# Shaping an antibody Fv against an OsmC family protein

The site on this gammaproteobacterial OsmC family protein posed a mixed chemical problem: its helices interspersed hydrophobic side chains with lysine, arginine and glutamate. A binder had to cover the former without burying unpaired charges.

Target sequence: MEARVKWVEGLSFLGESASGHQLMMDGNSGDKAPSPMEMVLMAAGGCSAVDVVSILQKGRNDICGCEVKLTSQRREEAPRYFTHINLHFIVTGNDLTEKVVERAVQLSAEKYCSVSLMLEKAVKISHSFEIKTP

Starting Fv: VH: QVQLVESGAEVKKPGSSVKVSCKASGGSADLLEFSWVRQAPGQGPEWMGGIDLIDDTTKYAPKFQGRVTITADDFAGTVYMELSSLRSEDTAMYYCAKHMFIRRVLFIDVWGKGTTVTVSS VL: QSVLTQPPSVSAAPGQKVTISCSGSSSNIGKNAVSWYQQLPGTAPKLLIYDNNKRPSGIPDRFSGSKSGTSATLGITGLQTGDEADYYCGTSDDKYLPTYVFGGGTKLTVL

In silico complex, binder last:
Amino acid sequence: MEARVKWVEGLSFLGESASGHQLMMDGNSGDKAPSPMEMVLMAAGGCSAVDVVSILQKGRNDICGCEVKLTSQRREEAPRYFTHINLHFIVTGNDLTEKVVERAVQLSAEKYCSVSLMLEKAVKISHSFEIKTP
Amino acid sequence: QVQLVESGAEVKKPGSSVKVSCKASGGSADLLEFSWVRQAPGQGPEWMGGIDLIDDTTKYAPKFQGRVTITADDFAGTVYMELSSLRSEDTAMYYCAKHMFIRRVLFIDVWGKGTTVTVSS
Amino acid sequence: QSVLTQPPSVSAAPGQKVTISCSGSSSNIGKNAVSWYQQLPGTAPKLLIYDNNKRPSGIPDRFSGSKSGTSATLGITGLQTGDEADYYCGTSDDKYLPTYVFGGGTKLTVL
């Protein structure tokens, strides 16, 4: 897999994916676009949400919403890398059970989420969930 | 709660192909990984291959590599196994099965009732 | 296929204990968790033990499993006539390509 990041101006950068998509990044604490550290959080959330939605849909569950709230802790001194990331899933649907949603989150965390499994080699990853009805 | 139902028994000639379908039912998060296992009369089971519907990977036992193809329809509704270049030794009961695979733990937790494929001249 | 070796048969009286062995190699049992399957006459196999020693719901605790090195053992206590079946071990084999392999099977006779 390949990608490109090009300097635009100041601390603003343009990212380009091999799939032909672009996004802006901001090295100045997220002033004009997400920071690189914010993008790592969002990637963990996005990868995990794809798994949970796909697993629940393939199990023929009536899911209509999925949100992941990400919280983190960082090292107190530079470099201030993540030491802990929590992924809190808010799953919306009809007749969803805690057992089914818990299993989907567990499968994402333990088997399918490449981003979380990669990060887990250096970062403590935790998961939680809640279920809402539409 | 998961139930697996294979398509009906088939009689085939040597050199032909067979495609067996398996319909999975049950509303759970565990309809993700499937195996095909066969068992010749008077013998033990033989794993043929498996499919993971989340990452779209397939794996085949070396004995069947090149002759077996495992596919699936969207949303884990139906899984297929096609075996080509049939021989009399392929006469067996064919099982659709659901497996679990995480890290170094792989096991088959739900088995279908099986369907017979008979290869005769 | 003799990748996993089991005794061809074992027998014991009702109420007794039996063990069924499964011998493999470093590429299968040595690295990977072992499962056991029960096949009653005329039926599909059924999962009996997974992850070396865990029982799925509905399997009584008189069925037990263990693993040491490249070997695994199924234990059955309080033997009943309904336990008369073929028993198979199974595990992943990492040699060349990850595959799943079964033992040759053990016929249990309850006398």
């Amino acid at each position: 897999m390949e990608a490109r990041v090009k300097w635009v101006e100041g601390l603003s950068f343009l990212g380009e994916s091999a799939s032909g998509h672009q996004l802006m990044m901001d090295g100045n604490s997220g002033d004009k676009a997400p920071s690189p550290m914010e993008m790592v959080l969002m990637a963990a959330g996005g990868c995990s949400a794809v798994d949970v939605v796909s697993i629940l849909q393939k199990g023929r569950n009536d899911i209509c919403g999925c949100e992941v709230k990400l919280t983190s802790q960082r090292r107190e001194e530079a470099p201030r890398y993540f030491t802990h990331i929590n992924l809190h899933f808010i799953v919306t649907g009809n007749d969803l059970t805690e057992k089914v949603v818990e299993r989907a989150v567990q499968l994402s965390a333990e088997k399918y989420c490449s981003v979380s499994l990669m990060l887990e080699k250096a970062v403590k990853i935790s998961h939680s969930f809640e279920i809402k009805t539409p | 709660q998961v139930q697996l139902v294979e398509s009906g028994a088939e009689v085939k000639k040597p050199g032909s192909s067979v495609k067996v379908s398996c319909k999975a039912s049950g509303g759970s998060a565990d309809l993700l990984e499937f195996s095909w296992v066969r068992q010749a009369p008077g013998q033990g089971p033989e794993w043929m291959g498996g499919i993971d519907l989340i990452d779209d990977t397939t794996k085949y036992a070396p004995k069947f590599q090149g002759r077996v193809t495992i596919t699936a329809d969207d949303f884990a509704g139906t899984v297929y196994m096609e075996l080509s270049s049939l021989r009399s030794e392929d006469t067996a009961m064919y099982y659709c099965a659901k497996h679990m695979f995480i890290r170094r733990v792989l096991f088959i937790d739900v088995w279908g009732k099986g369907t017979t494929v008979t290869v005769s001249s | 296929q003799s990748v996993l070796t089991q005794p061809p048969s074992v027998s014991a009286a009702p109420g007794q204990k039996v063990t069924i062995s499964c011998s493999g190699s470093s590429s299968n049992i040595g690295k990977n968790a072992v499962s056991w399957y029960q096949q009653l006459p005329g039926t599909a196999p059924k999962l009996l033990i997974y992850d070396n020693n865990k029982r799925p719901s509905g399997i009584p605790d008189r069925f037990s499993g263990s693993k040491s090195g490249t070997s695994a053992t199924l234990g059955i206590t309080g033997l009943q006539t309904g336990d008369e079946a073929d028993y198979y071990c199974g595990t992943s084999d990492d040699k060349y390509l990850p595959t799943y392999v079964f033992g040759g099977g053990t016929k249990l006779t309850v006398l």

All structures and outcomes were computed, so they are predictions of binding rather than measurements. Numbering runs sequentially along each chain, and antibody residues are marked heavy or light. Each candidate was built on, and compared with, the best design so far, the incumbent.

## Heavy CDR1 and CDR3

Candidate 1 changed heavy serine 28 to arginine and aspartate 30 to asparagine. The serine had shared a backbone hydrogen bond with target Gly59, and the aspartate a salt bridge with target Arg103. A large loss was predicted. No reliable complex emerged, perhaps because both replacements made the loop more positive beside a basic surface.

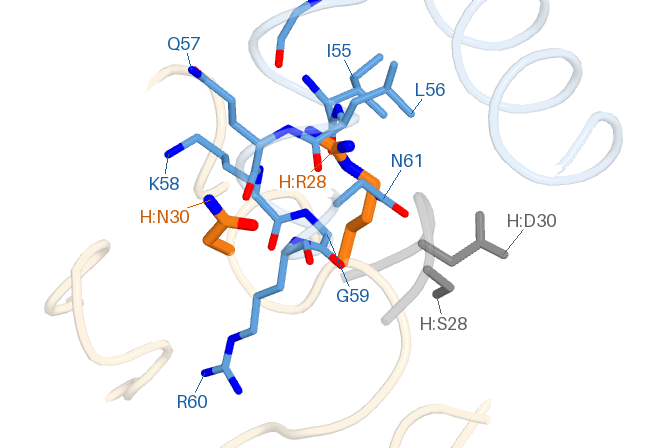
Heavy Arg28 and Asn30 overlaid near target Gly59 and Arg60, with old side chains gray, new ones orange and target residues blue. Each close-up shows one of several predicted models, with close polar atoms joined by dashes; the discussion ignores those that don't recur across predictions.

Candidate 2 changed heavy alanine 29 to arginine, leucine 32 to tyrosine and phenylalanine 101 to isoleucine. On the target, the alanine had grazed Val100 and Arg103, the leucine had rested against Ile55 and Lys58, and the phenylalanine backbone had bonded Lys111. It ranked far lower. The Fv could not be placed confidently, possibly through crowding.

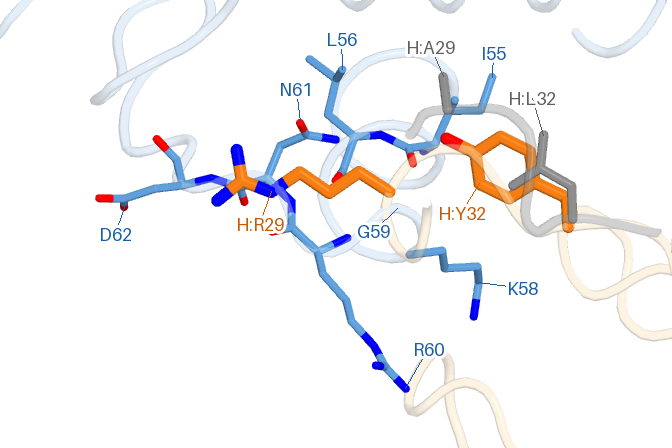
Heavy Tyr32 and Arg29 overlaid near target Ile55 and Lys58.

Next came heavy glycine 27 to aspartate and isoleucine 102 to valine, where the originals had brushed target Gly59 and the helix around target Leu107, respectively. The pair was predicted to be strongly deleterious. No dependable pose remained, which such faint contacts did not explain.

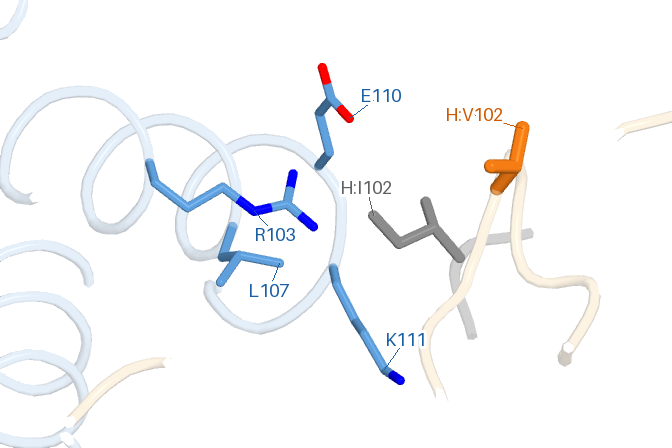
Heavy Val102 overlaid near target Leu107 and Glu110.

Candidate 4 changed heavy alanine 29 to valine and arginine 103 to aspartate. The alanine had sat loosely among target Ile55, Val100, Arg103 and Leu107, while the arginine had skimmed target Glu110. It ranked higher and became the incumbent. Heavy Val29 pressed against target Arg103 and Ala104, and heavy Leu32 reached target Leu107 and Tyr112. Heavy Asp103 found no lasting partner, so better filling by valine seemed the likelier cause, although charge could have contributed.

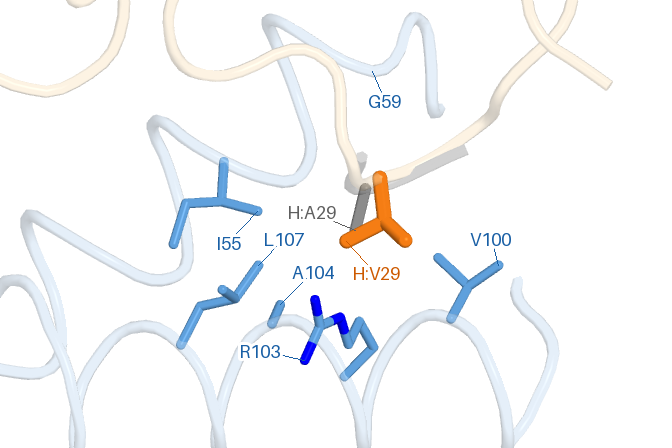
Heavy alanine 29 to valine beside target Arg103 and Ala104.

## Heavy CDR2 and the surrounding loops

Candidate 5 changed heavy isoleucine 54 to leucine, methionine 100 to tyrosine and arginine 104 to lysine. On the target, the isoleucine had covered Ser54, Ile55, Lys58 and Tyr112, the methionine had grazed Arg103, and the arginine had lain against Glu110 and paired with Glu120. The predicted loss was large. Leucine kept the same partners, lysine had none, and tyrosine leaned on target Arg103. The backbone bond of heavy Phe101 moved from target Arg103 to Lys111, suggesting an unfavorable loop shift.

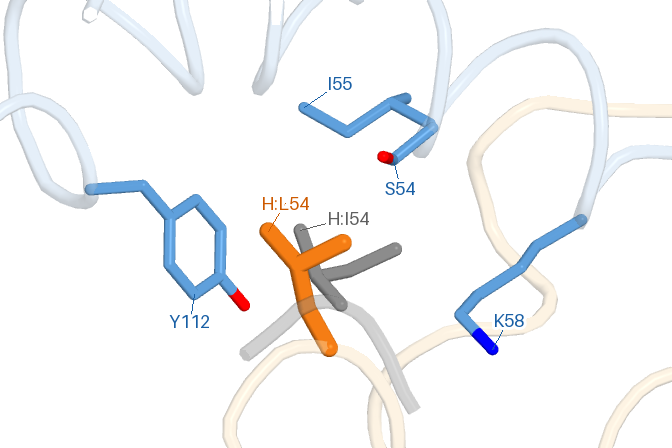
Heavy isoleucine 54 to leucine against target Ile55 and Tyr112.

Candidate 6 changed heavy glycine 26 to lysine, leucine 31 to isoleucine, leucine 53 to glycine and leucine 106 to valine. The glycine had lacked a partner, and the leucines had lightly touched target Lys58 or Lys111. It ranked much lower and gave no trustworthy complex. Moving glycines may have altered the loop shapes.

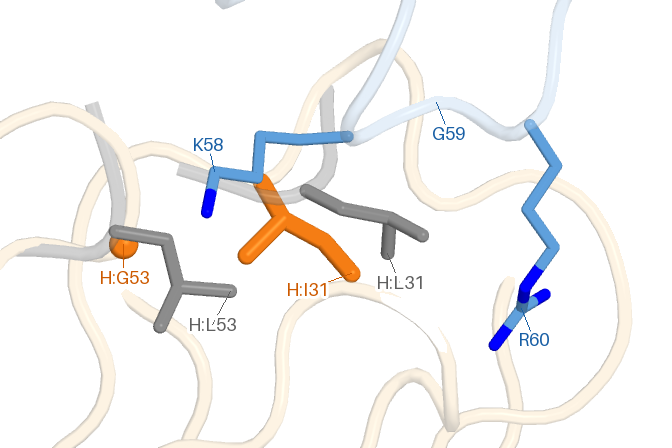
Heavy Gly53 and Ile31 overlaid near target Lys58 and Gly59.

Heavy isoleucine 54 to leucine returned, with light proline 56 to alanine and light tyrosine 100 to serine. Only the isoleucine had engaged the target, around Ile55 and Tyr112. A large predicted loss followed, with the pose unresolved. The light residues may have supported the Fv's own structure.

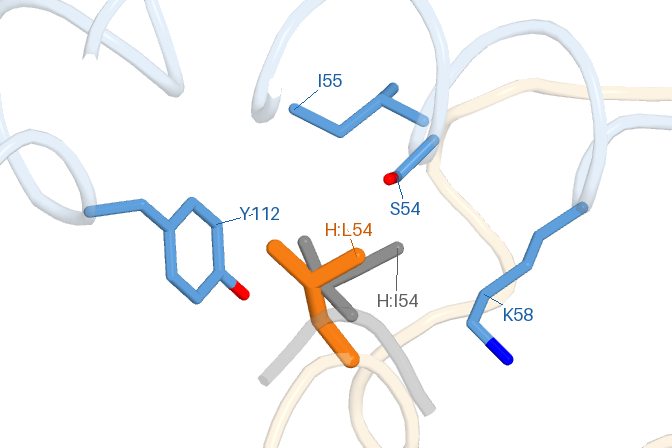
Heavy isoleucine 54 to leucine beside target Ser54 and Lys58.

Candidate 8 changed heavy valine 29 to alanine, heavy arginine 104 to glycine and light asparagine 32 to tyrosine. The valine had contacted target Arg103 and Ala104, the arginine target Glu110 and Glu120, and the asparagine nothing steadily. It ranked far below the incumbent. Both shortened residues kept only glancing contacts, so lost packing was a plausible cause.

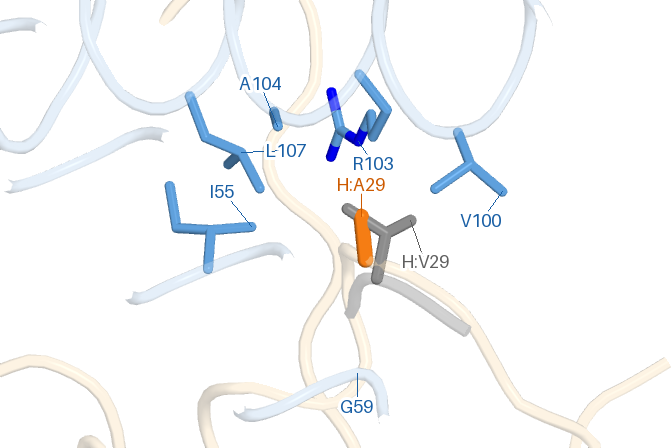
Heavy valine 29 to alanine near target Val100 and Arg103.

Candidate 9 changed heavy leucine 53 to proline, aspartate 56 to tyrosine, phenylalanine 101 to tyrosine and leucine 106 to arginine. On the target, the first two had brushed Lys58, the phenylalanine had spanned Leu107, Glu110 and Lys111, and the last had grazed Lys111. The set was predicted to be deleterious. New hydrogen bonds reached target Lys58 and Glu110, but repulsion between heavy Arg106 and target Lys111 may have outweighed them.

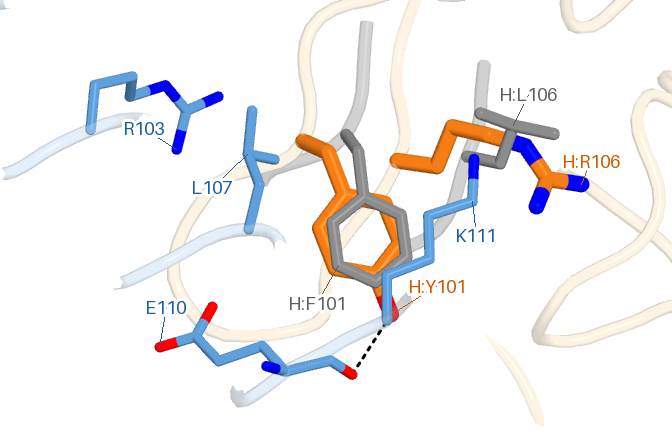
New heavy Tyr101 and Arg106 near target Glu110 and Lys111.

Candidate 10 combined heavy isoleucine 54 to leucine, heavy aspartate 55 to threonine and light leucine 97 to aspartate. The isoleucine had covered the patch around target Tyr112, which the aspartate had scarcely reached, and the light residue had made no stable contact. A predicted gain made this the incumbent. Heavy Leu54 retained the patch and heavy Thr55 settled against target Tyr112, although heavy Asp52 lost its salt bridge to target Lys111. Since leucine had also appeared in two losses, threonine was the more plausible contributor, being easier to bury than a carboxylate.

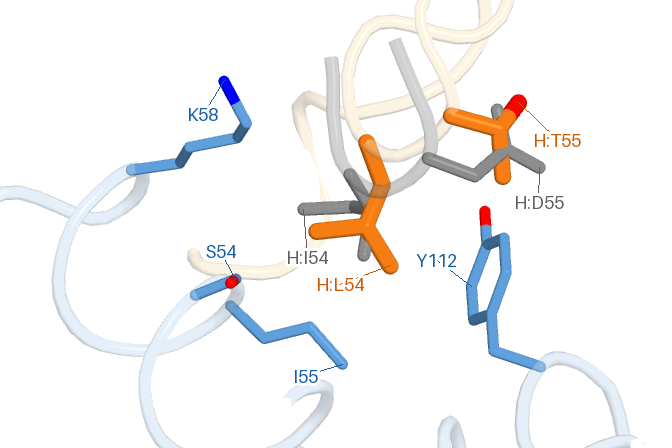
New heavy Leu54 and Thr55 beside target Ile55 and Tyr112.

## Around target Arg103 and Tyr112

Candidate 11 changed heavy methionine 100 to tyrosine and light lysine 95 to alanine. The methionine had skimmed target Arg103, and the lysine had lacked a target partner. It ranked lower. Tyrosine added no packing, and the heavy Phe101 backbone again switched from target Arg103 to Lys111, suggesting that the neighboring ring displaced the loop.

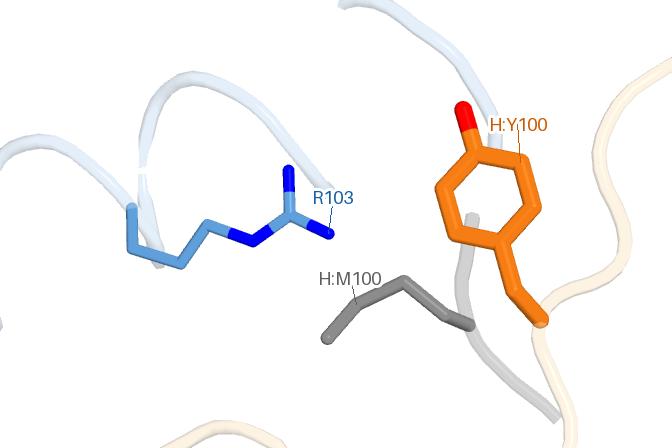
Heavy methionine 100 to tyrosine beside target Arg103.

Candidate 12 changed heavy valine 29 to leucine, leucine 54 to methionine and aspartate 103 to arginine, plus the noncontacting light lysine 95 to glutamate. On the target, the valine had met Ile55 and Arg103, the leucine the Tyr112 patch, and the aspartate backbone Glu110. The result was a predicted loss. Heavy Met54 additionally reached target Asp51, while heavy Leu29 left target Ile55 for Lys99 and Val100, perhaps too long for valine's niche.

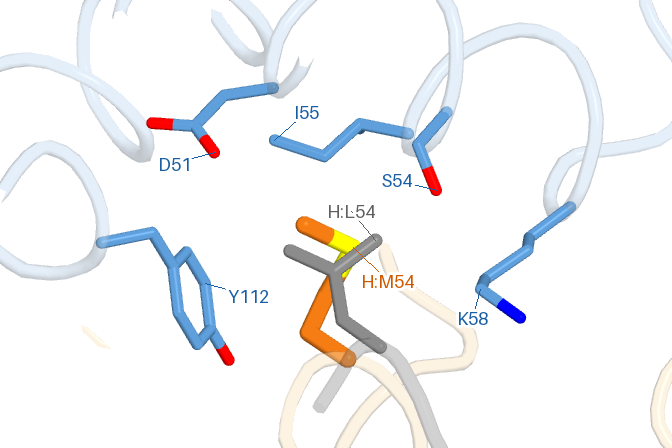
Heavy leucine 54 to methionine near target Asp51 and Tyr112.

Candidate 13 changed heavy leucine 32 to glutamine, aspartate 52 to alanine and threonine 55 to asparagine. All three had lain against target Tyr112, the aspartate also hydrogen-bonding to it. It ranked far lower. No convincing pose was found, probably because that ring's surroundings had been dismantled.

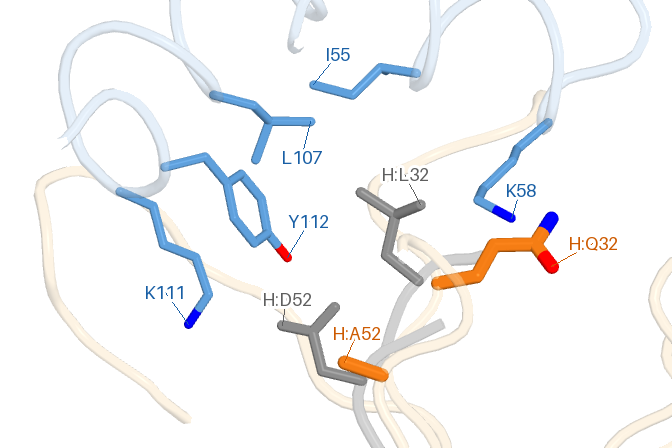
Heavy Gln32 and Ala52 overlaid near target Lys111 and Tyr112.

Heavy aspartate 30 to asparagine and aspartate 52 to tyrosine then altered the partners of target Arg103 and Tyr112. The predicted loss was severe, and the placement uncertain. Removing two acids from beside a basic surface was a likely reason, though tyrosine's bulk could also have mattered.

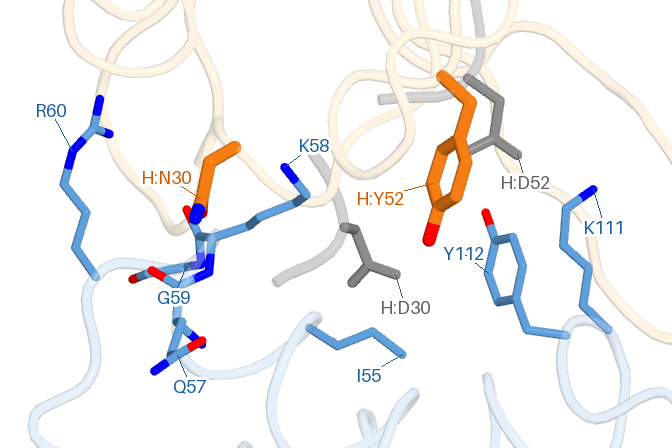
Heavy Tyr52 and Asn30 overlaid near target Lys58, Lys111 and Tyr112.

## The flanks at target Gly59 and Glu110

Candidate 15 changed heavy serine 28 to glycine, leucine 53 to threonine and arginine 104 to lysine, plus the noncontacting light lysine 95 to alanine. On the target, the serine had grazed Gly59, the leucine backbone had bonded Lys58, and the arginine had engaged Glu110 and Glu120. The set was predicted to be beneficial and was carried forward. Heavy Thr53 hydrogen-bonded to target Lys58, and heavy Lys104 stayed against target Glu110 without the Glu120 salt bridge. The charge of heavy Asp103 no longer sat near target Glu110, which may have helped, but no replacement could be credited alone.

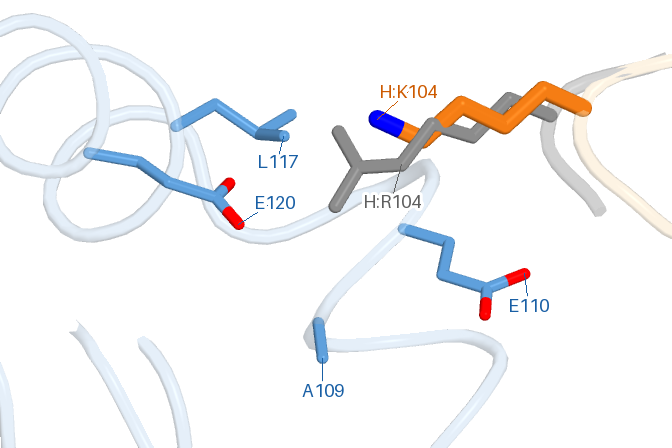
Heavy arginine 104 to lysine near target Glu110 and Glu120.

Candidate 16 changed heavy glycine 28 to asparagine, leucine 31 to aspartate, glutamate 33 to glutamine and phenylalanine 101 to glutamine. On the target, the first two had brushed Gly59 and Lys58, the glutamate had paired with Lys111, and the ring had covered Leu107, Glu110 and Lys111. It ranked much lower, without a credible complex. Losing both salt bridge and aromatic packing was the probable cause.

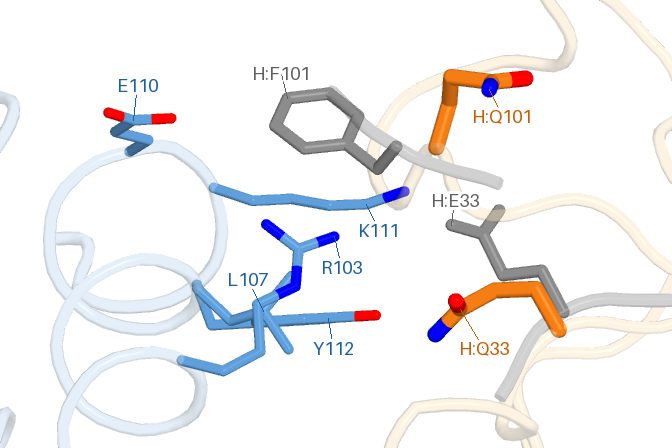
Heavy Gln101 and Gln33 overlaid near target Leu107 and Lys111.

Candidate 17 changed heavy glycine 28 to leucine, leucine 54 to tyrosine, threonine 55 to leucine and methionine 100 to glutamate. The middle two had rested on target Tyr112, while the others had skimmed target Gly59 and Arg103. A large loss was predicted. Heavy Tyr54 bonded target Asp51 and heavy Glu100 paired with target Arg103, but the tyrosine missed target Ile55 and heavy Phe101 left target Leu107. Polar gains apparently could not repay lost hydrophobic packing.

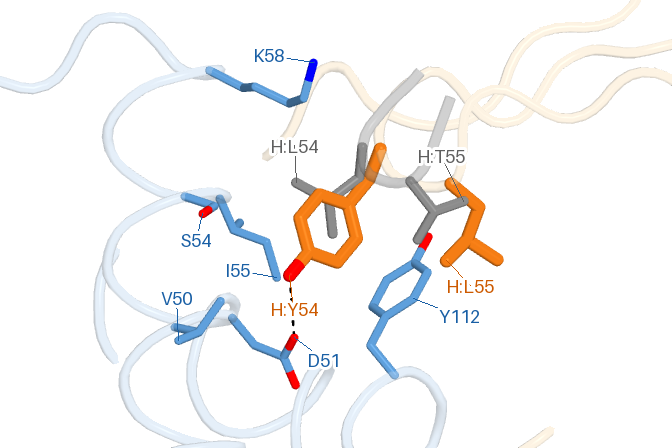
New heavy Tyr54 and Leu55 near target Asp51 and Tyr112.

## The whole interface

Candidate 15 was the best overall and ranked far above the start, with a moderately confident modelled interface. It carried heavy Gly28, Val29, Thr53, Leu54, Thr55, Asp103 and Lys104, with light Ala95 and Asp97.

Final Fv: VH: QVQLVESGAEVKKPGSSVKVSCKASGGGVDLLEFSWVRQAPGQGPEWMGGIDTLTDTTKYAPKFQGRVTITADDFAGTVYMELSSLRSEDTAMYYCAKHMFIDKVLFIDVWGKGTTVTVSS VL: QSVLTQPPSVSAAPGQKVTISCSGSSSNIGKNAVSWYQQLPGTAPKLLIYDNNKRPSGIPDRFSGSKSGTSATLGITGLQTGDEADYYCGTSDDAYDPTYVFGGGTKLTVL

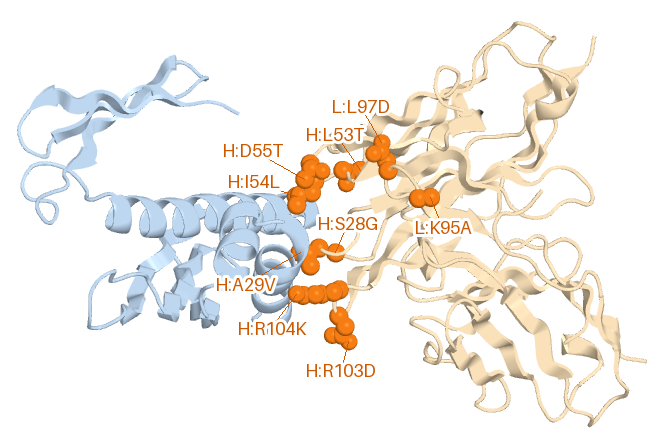
The final complex, with the target pale blue, the binder pale orange and changed side chains as orange spheres.

The predictions favored compact packing around target Ile55 and Tyr112, supplied by heavy Val29, Leu32, Leu54 and Thr55, and an aromatic ring at heavy 101 across target Leu107, Glu110 and Lys111. They also favored acids at heavy 30, 33 and 52, facing target Arg103, Lys111 and Tyr112, respectively. Heavy Thr53 and framework Asp74 gave target Lys58 polar partners, and a long basic side chain at heavy 104 lay against target Glu110.

Because replacements always came in groups, the cautions remained inferences. The predictions argued against neutralizing those acids, placing a positive charge beside target Lys111, putting tyrosine at heavy 100, or enlarging heavy 29 and 54 beyond valine and leucine.